Side-chain changes in a nanobody against a Verrucomicrobiota protein

Target sequence: MFQVNFSEQSMHELNQLDTRSQMLLVEVVSSLTQDQLDHPNDELGRFQRNGKTYYRVRAGEFRIYFEQDKDGLFAHYILHKNTLSDFIFRFKLPVNEEFMAEQHDSFWKYLETIRHKEDETE

Starting nanobody sequence: QWQLVESGGGLVQAGGSLRLSCTASGFTVSSYTMGWYRQTAGNEREWVAFIPSGGDIIYADSVKGRFTISRDNAKNTVYLQMNSLKPEDTAVYYCAAGDLAERRVSWGQGTPVTVSS

Predicted complex (target, then binder):
Amino acid sequence: MFQVNFSEQSMHELNQLDTRSQMLLVEVVSSLTQDQLDHPNDELGRFQRNGKTYYRVRAGEFRIYFEQDKDGLFAHYILHKNTLSDFIFRFKLPVNEEFMAEQHDSFWKYLETIRHKEDETE
Amino acid sequence: QWQLVESGGGLVQAGGSLRLSCTASGFTVSSYTMGWYRQTAGNEREWVAFIPSGGDIIYADSVKGRFTISRDNAKNTVYLQMNSLKPEDTAVYYCAAGDLAERRVSWGQGTPVTVSS
Repeated sequence: MFQVNFSEQSMHELNQLDTRSQMLLVEVVSSLTQDQLDHPNDELGRFQRNGKTYYRVRAGEFRIYFEQDKDGLFAHYILHKNTLSDFIFRFKLPVNEEFMAEQHDSFWKYLETIRHKEDETE
Repeated sequence: QWQLVESGGGLVQAGGSLRLSCTASGFTVSSYTMGWYRQTAGNEREWVAFIPSGGDIIYADSVKGRFTISRDNAKNTVYLQMNSLKPEDTAVYYCAAGDLAERRVSWGQGTPVTVSS
């Protein structure tokens, strides 16, 4: 079991979800083991970006993008599955799997364009 | 039937401490994600801390370092130790249990906490 920390972005995203989704995401990411990280599959993807290893785990309709560091796991984004589908459609990619979309630098750049600001409250 | 009963709320001065308890029946607290939420008047409930079934504890940034969630499996009880309390911690505190398999959340009745200046 890992210590799990959330970036300001992913914390904000977690806070926007209903209680059921919050508790599902927390349980899924907190249950990950080193053996699972070493053996990726459809539910838990592993990929490289700029020489660093990143992961994606599925939790219902959501995806948590994170890395492993010396302190445990660090979650960067929590995205609805439709965000990936929208990226694939917008960039006209011939892929049916999240793993292939996640290999494109443009996906990560796209995430920056939809990034939520901490101060957007009513 | 899953039931959660909170206790330990009350009036306390800023800088003080309280310990909230959540006793469960109908299920084992160690088998599910347990959490504490709080709600101020006119606002939605917000999470404060989670203790996953076998995983690591997660705190909201606003309480990290001041609050501690814990679990006593023998008493089937989850605690929230609240230290260095601030007036903005004033809320009704709710215990919640997440049933991942049934995709539902069970709630207690809530225990009010008032932190005065």

The target is an unannotated protein from Verrucomicrobiota, and the sequence shown may be a single domain of it. Residues are numbered sequentially along each chain, not by an antibody convention. All structures and binding effects described here are computed, and none is measured.

The site is mostly helical and lies near the target's N-terminus. It presents the nonpolar side chains of Met11, Leu14, Met23, Leu24 and Val26 among the polar Asn15, Thr19, Gln22 and Ser30 and the charged Arg20 and Glu27. The target's Phe6, on a strand, and its loop from Met1 to Gln3 extend this surface. The nanobody meets it with framework residues and all three complementarity-determining regions (CDRs). Each round makes one change to the parent sequence, the best design up to that point, and is judged against it.

1. Asp56→Gln changes a CDR2 residue that rests against target Gln3. Predicted affinity is higher, and the variant becomes the parent sequence. Gln56 lies against target Met1 and Phe2 instead. Glutamine is uncharged and one carbon longer than aspartate, and either property may help it settle against the end of the target chain.

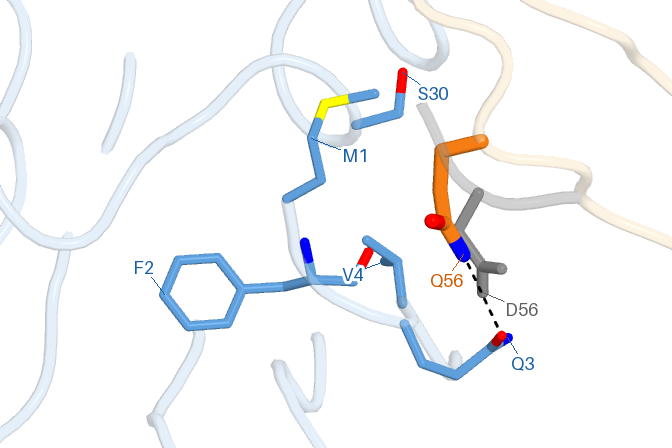
Binder Asp56→Gln beside target Met1, Phe2 and Gln3, with the old side chain in gray, the new one in orange and target residues in blue. These views use one predicted model apiece and draw its polar contacts as dashes; the text follows the consensus of the predictions, so the two can differ.

2. Phe50→Thr replaces a CDR2 ring that lies across target Met23 and Val26. By the model, the variant is far less likely to bind, and Phe50 stays. No reliable arrangement of the complex emerges, so new contacts cannot be assigned. Threonine is probably too small and polar to cover these two nonpolar side chains.

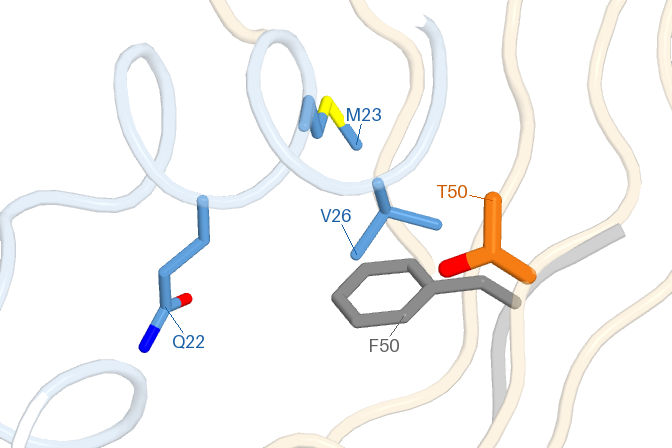
Binder Phe50→Thr with target Gln22, Met23 and Val26.

3. Phe50→Arg exchanges the same ring, over target Met23 and Val26, for a long, positively charged side chain. Predicted affinity is much lower, and the change is dropped. The model cannot place this nanobody with confidence. A likely reason is the cost of burying a charge against a hydrophobic patch.

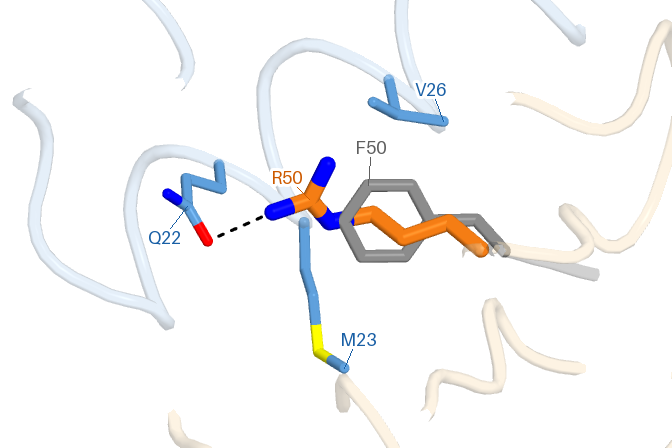
Binder Phe50→Arg with target Gln22, Met23 and Val26.

4. Met34→Leu alters a CDR1 residue that only grazes target Met23. The model rates the variant less likely to bind, so methionine remains. Leucine makes equally little contact, while binder Lys64 gains a hydrogen bond to target Asn5 and binder Val105 loses its contact with target Met23. Position 34 usually points into a nanobody's core, so the effect may be indirect, through a shift in the binding surface.

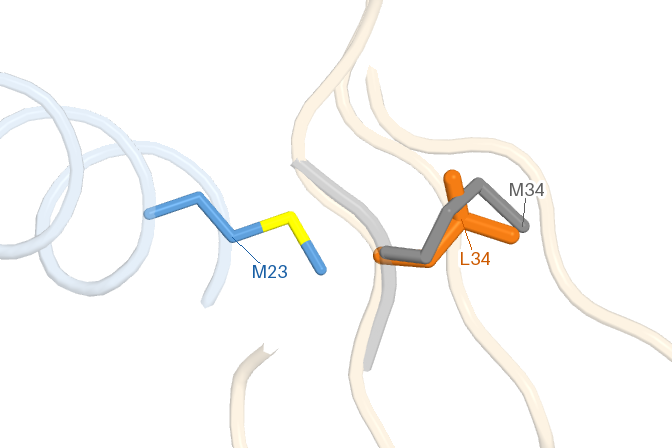
Binder Met34→Leu near target Met23.

5. Gln56→Arg puts a positive charge where the parent sequence touches target Met1 and Phe2. Predicted affinity is lower, and Gln56 is retained. Arginine keeps both contacts and also reaches target Gln3, so the contacts alone do not explain the result. Its charge may be unwelcome near the target's amino terminus.

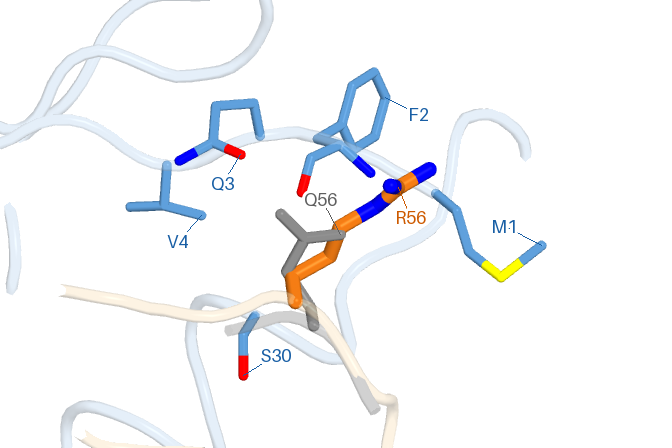
Binder Gln56→Arg beside target Met1, Phe2 and Gln3.

6. Ile58→Gln changes a CDR2 side chain seated against target Phe6 and Val26. This variant is much less likely to bind, by the model, and is set aside. Gln58 forms a hydrogen bond to the backbone of target Val4 and touches Val4, Val26 and Ser30, but it no longer meets Phe6. The new bond apparently cannot repay the loss of hydrophobic packing against that ring.

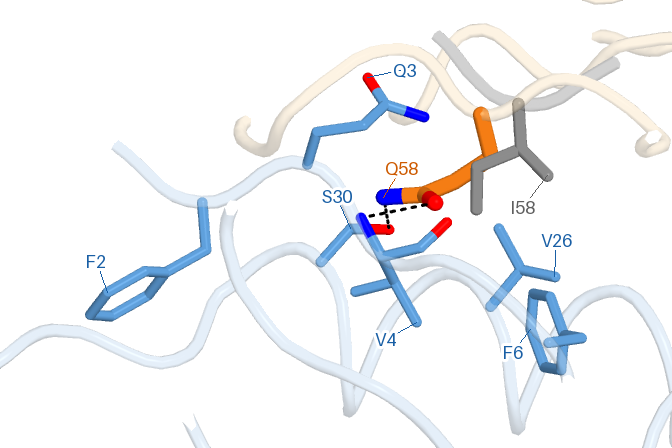
Binder Ile58→Gln among target Val4, Phe6, Val26 and Ser30.

7. Phe50→His substitutes a smaller, more polar ring for the one covering target Met23 and Val26. The result is a far lower predicted affinity, and the parent sequence stands. The modelled complex is too uncertain to show contacts. A flat ring alone seems insufficient here, which suggests that phenylalanine's size or hydrophobicity matters.

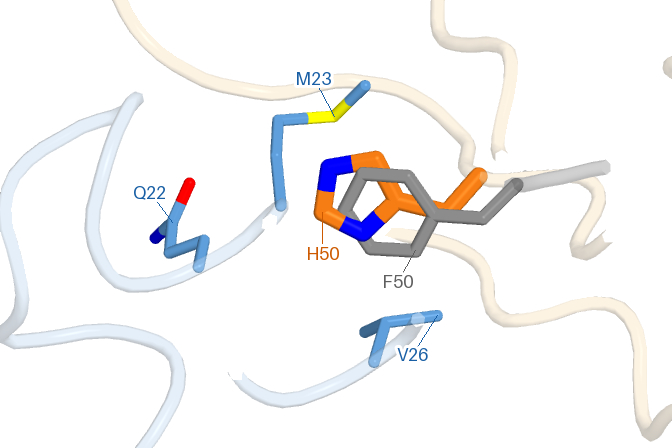
Binder Phe50→His with target Gln22, Met23 and Val26.

8. Gly35→Asn adds a side chain at a CDR1 position in marginal contact with target Met23. By the model, binding becomes far less likely, so glycine is kept. The nanobody has no well-defined placement on the target. Glycine may leave room for target Met23 or for neighbouring binder side chains, which asparagine would crowd.

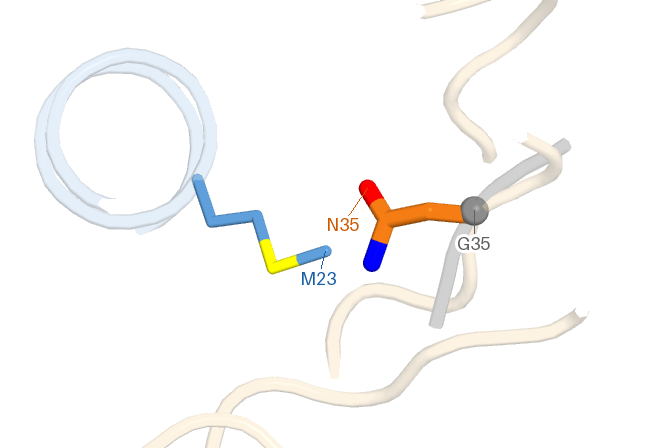
Binder Gly35→Asn near target Met23.

9. Phe50→Tyr adds a hydroxyl group to the ring that contacts target Met23 and Val26. Predicted affinity is much lower, and the change is not carried forward. The model yields no dependable structure for the pair. The hydroxyl may lack space or a hydrogen-bonding partner. Together with threonine, arginine and histidine, this points to a closely fitting, nonpolar environment.

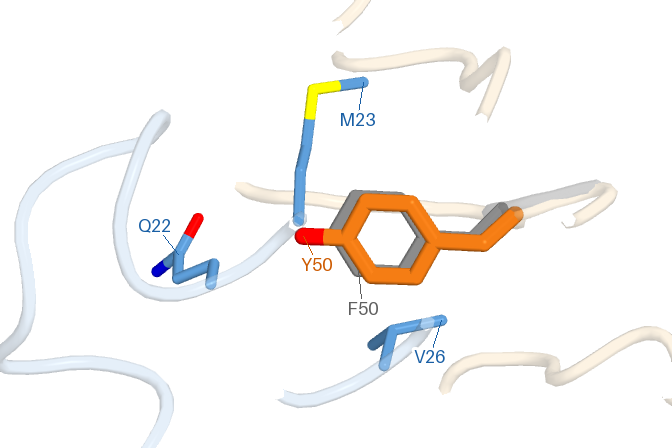
Binder Phe50→Tyr with target Gln22, Met23 and Val26.

10. Gln56→Lys replaces the amide beside target Met1 and Phe2 with a charged amine. The variant is less likely to bind, by the model, and glutamine stays. Lysine touches the same two residues, while binder Arg103 loses its packing against target Arg20. Since aspartate, arginine and lysine all rank below glutamine, position 56 seems to prefer a neutral side chain.

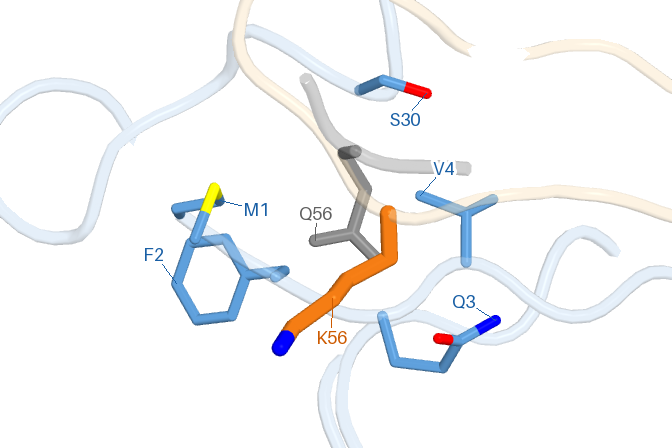
Binder Gln56→Lys beside target Met1, Phe2 and Gln3.

11. Gly55→Tyr places a large ring at a CDR2 position that just brushes target Met1. Computed affinity is lower, leaving the parent sequence as it is. Tyrosine finds no consistent contact with the target. Glycine permits backbone angles that other residues adopt poorly, so the change may strain the loop with no compensating interaction.

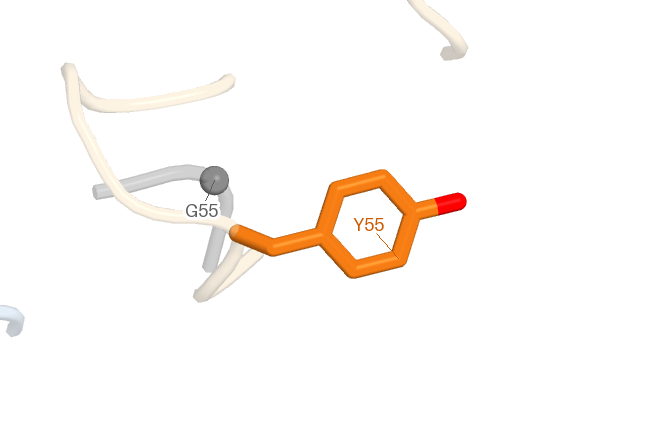
Binder Gly55→Tyr, with no target residue near enough to be drawn.

12. Arg103→Asp reverses the charge of a CDR3 residue that lies against the likewise positive target Arg20. The model finds the variant more likely to bind, and it becomes the parent sequence. Asp103 still touches Arg20 and now forms a salt bridge with it. Elsewhere, binder Pro52 recovers a contact with target Val26 seen in the starting design. Turning a repulsion into an attraction is the most plausible source of the gain.

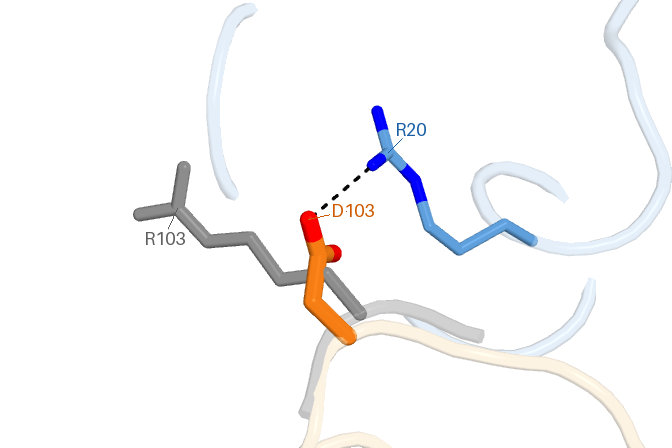
Binder Arg103→Asp beside target Arg20.

13. Pro52→Val changes a CDR2 residue that sits on target Val26 and Ser30. Predicted affinity is higher, and Val52 joins Gln56 and Asp103 in the parent sequence. Valine preserves both contacts and adds one with target Glu27. Its compact, branched, nonpolar side chain probably fits this part of the helix more fully than the proline ring does.

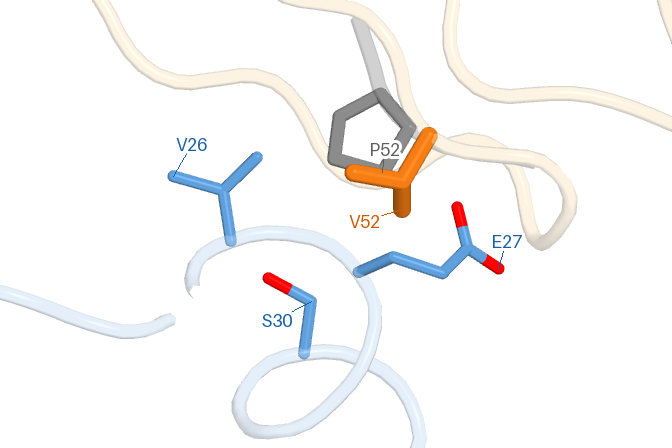
Binder Pro52→Val with target Val26, Glu27 and Ser30.

14. Val52→Ser puts a small polar residue where valine meets target Val26, Glu27 and Ser30. By the model, this nanobody is less likely to bind, so Val52 remains. Serine loses the contact with Val26 and scarcely reaches Glu27 and Ser30. It likely leaves part of valine's space unfilled.

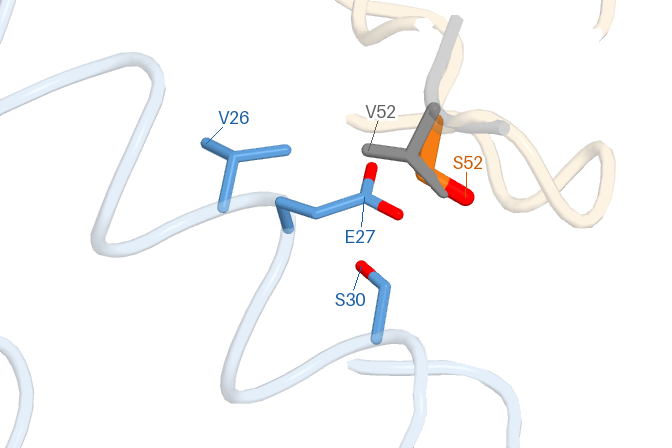
Binder Val52→Ser with target Val26, Glu27 and Ser30.

15. Ser53→Lys alters a CDR2 residue that hydrogen-bonds to target Glu27 through both its backbone and its side chain. Predicted affinity is essentially unchanged, and the parent sequence keeps serine. Lysine lies along Glu27 and forms a salt bridge in place of those bonds. The two ways of engaging the carboxylate appear to be worth about the same, so a new salt bridge need not be a net gain.

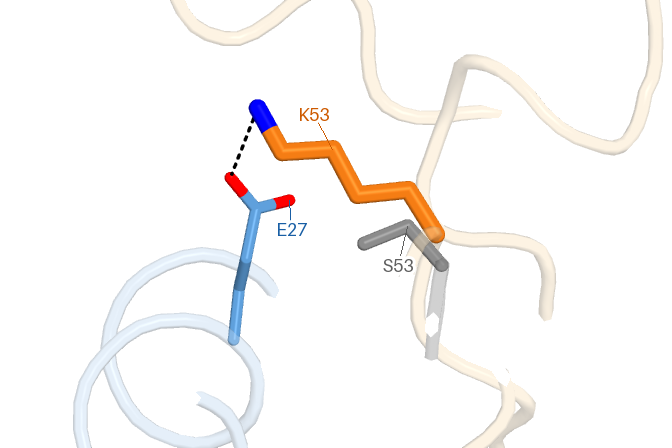
Binder Ser53→Lys beside target Glu27.

16. Val52→Asn introduces a short amide at the position touching target Val26, Glu27 and Ser30. Modelled affinity is far lower, and the change is discarded. Asparagine touches Ser30 and hydrogen-bonds to it but gives up Val26 and Glu27, and binder Ser53 loses its backbone hydrogen bond to target Glu27. The polar group seems both to cost nonpolar packing and to disturb its neighbour.

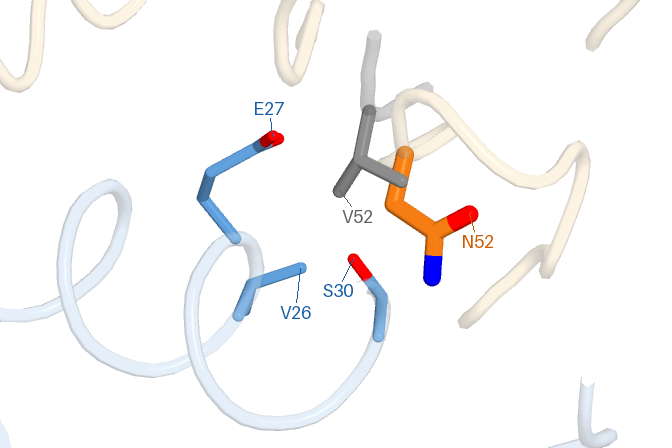
Binder Val52→Asn with target Val26, Glu27 and Ser30.

17. Val52→Gln sets a longer amide in place of the valine against target Val26, Glu27 and Ser30. The variant is far less likely to bind, by the model, and valine is retained. The prediction does not settle on a trustworthy complex. Taken with serine and asparagine, this suggests that polarity is unfavorable at position 52, and more so when the side chain is also longer.

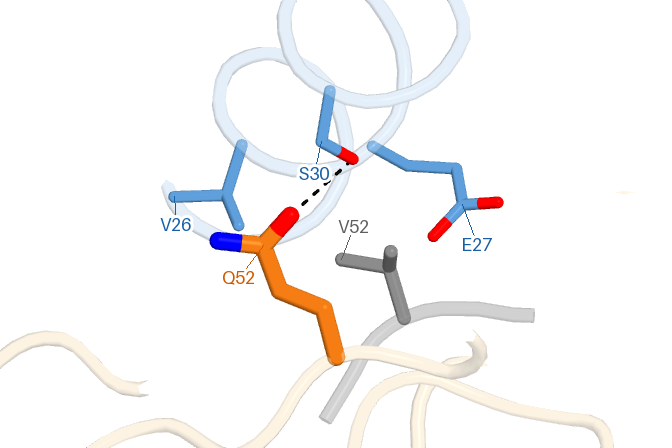
Binder Val52→Gln with target Val26, Glu27 and Ser30.

The best design overall is the parent sequence established in round 13, carrying Pro52→Val + Asp56→Gln + Arg103→Asp. Its predicted affinity is far higher than that of the starting nanobody, and its interface is modelled with confidence.

Final nanobody sequence: QWQLVESGGGLVQAGGSLRLSCTASGFTVSSYTMGWYRQTAGNEREWVAFIVSGGQIIYADSVKGRFTISRDNAKNTVYLQMNSLKPEDTAVYYCAAGDLAEDRVSWGQGTPVTVSS

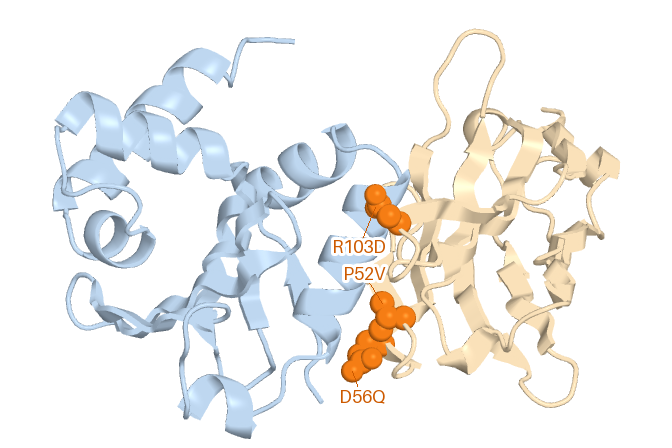
The whole final complex, with the target in pale blue, the binder in pale orange and the changed side chains Val52, Gln56 and Asp103 as orange spheres.

Against this target, the predictions favor close nonpolar packing from CDR2: phenylalanine at binder position 50 over target Met23 and Val26, valine at 52 against target Val26, Glu27 and Ser30, and isoleucine at 58 against target Phe6 and Val26. Around these, they favor an acidic residue at binder position 103 to pair with target Arg20, and a partner for target Glu27 at 53, where serine and lysine serve about equally. Neutral glutamine is the preferred residue of those tried at 56, and in the final model it touches target Met1 and Ser30.

Other binder residues complete the interface, although no round tests their preferences. Thr33, Tyr37 and Trp47 hydrogen-bond to target Glu27, Gln22 and Asn15, respectively, and Trp47 also covers target Met11 and Leu14. Binder Leu100, Val105 and Trp107 lie along the target helix between Thr19 and Leu24.

The predictions disfavor polar replacements at binder positions 50, 52 and 58, even one as similar as tyrosine for phenylalanine or one that adds a hydrogen bond. They also argue against a charge at 56 and for leaving the binder's Met34, Gly35 and Gly55 in place, despite how little these residues touch the target.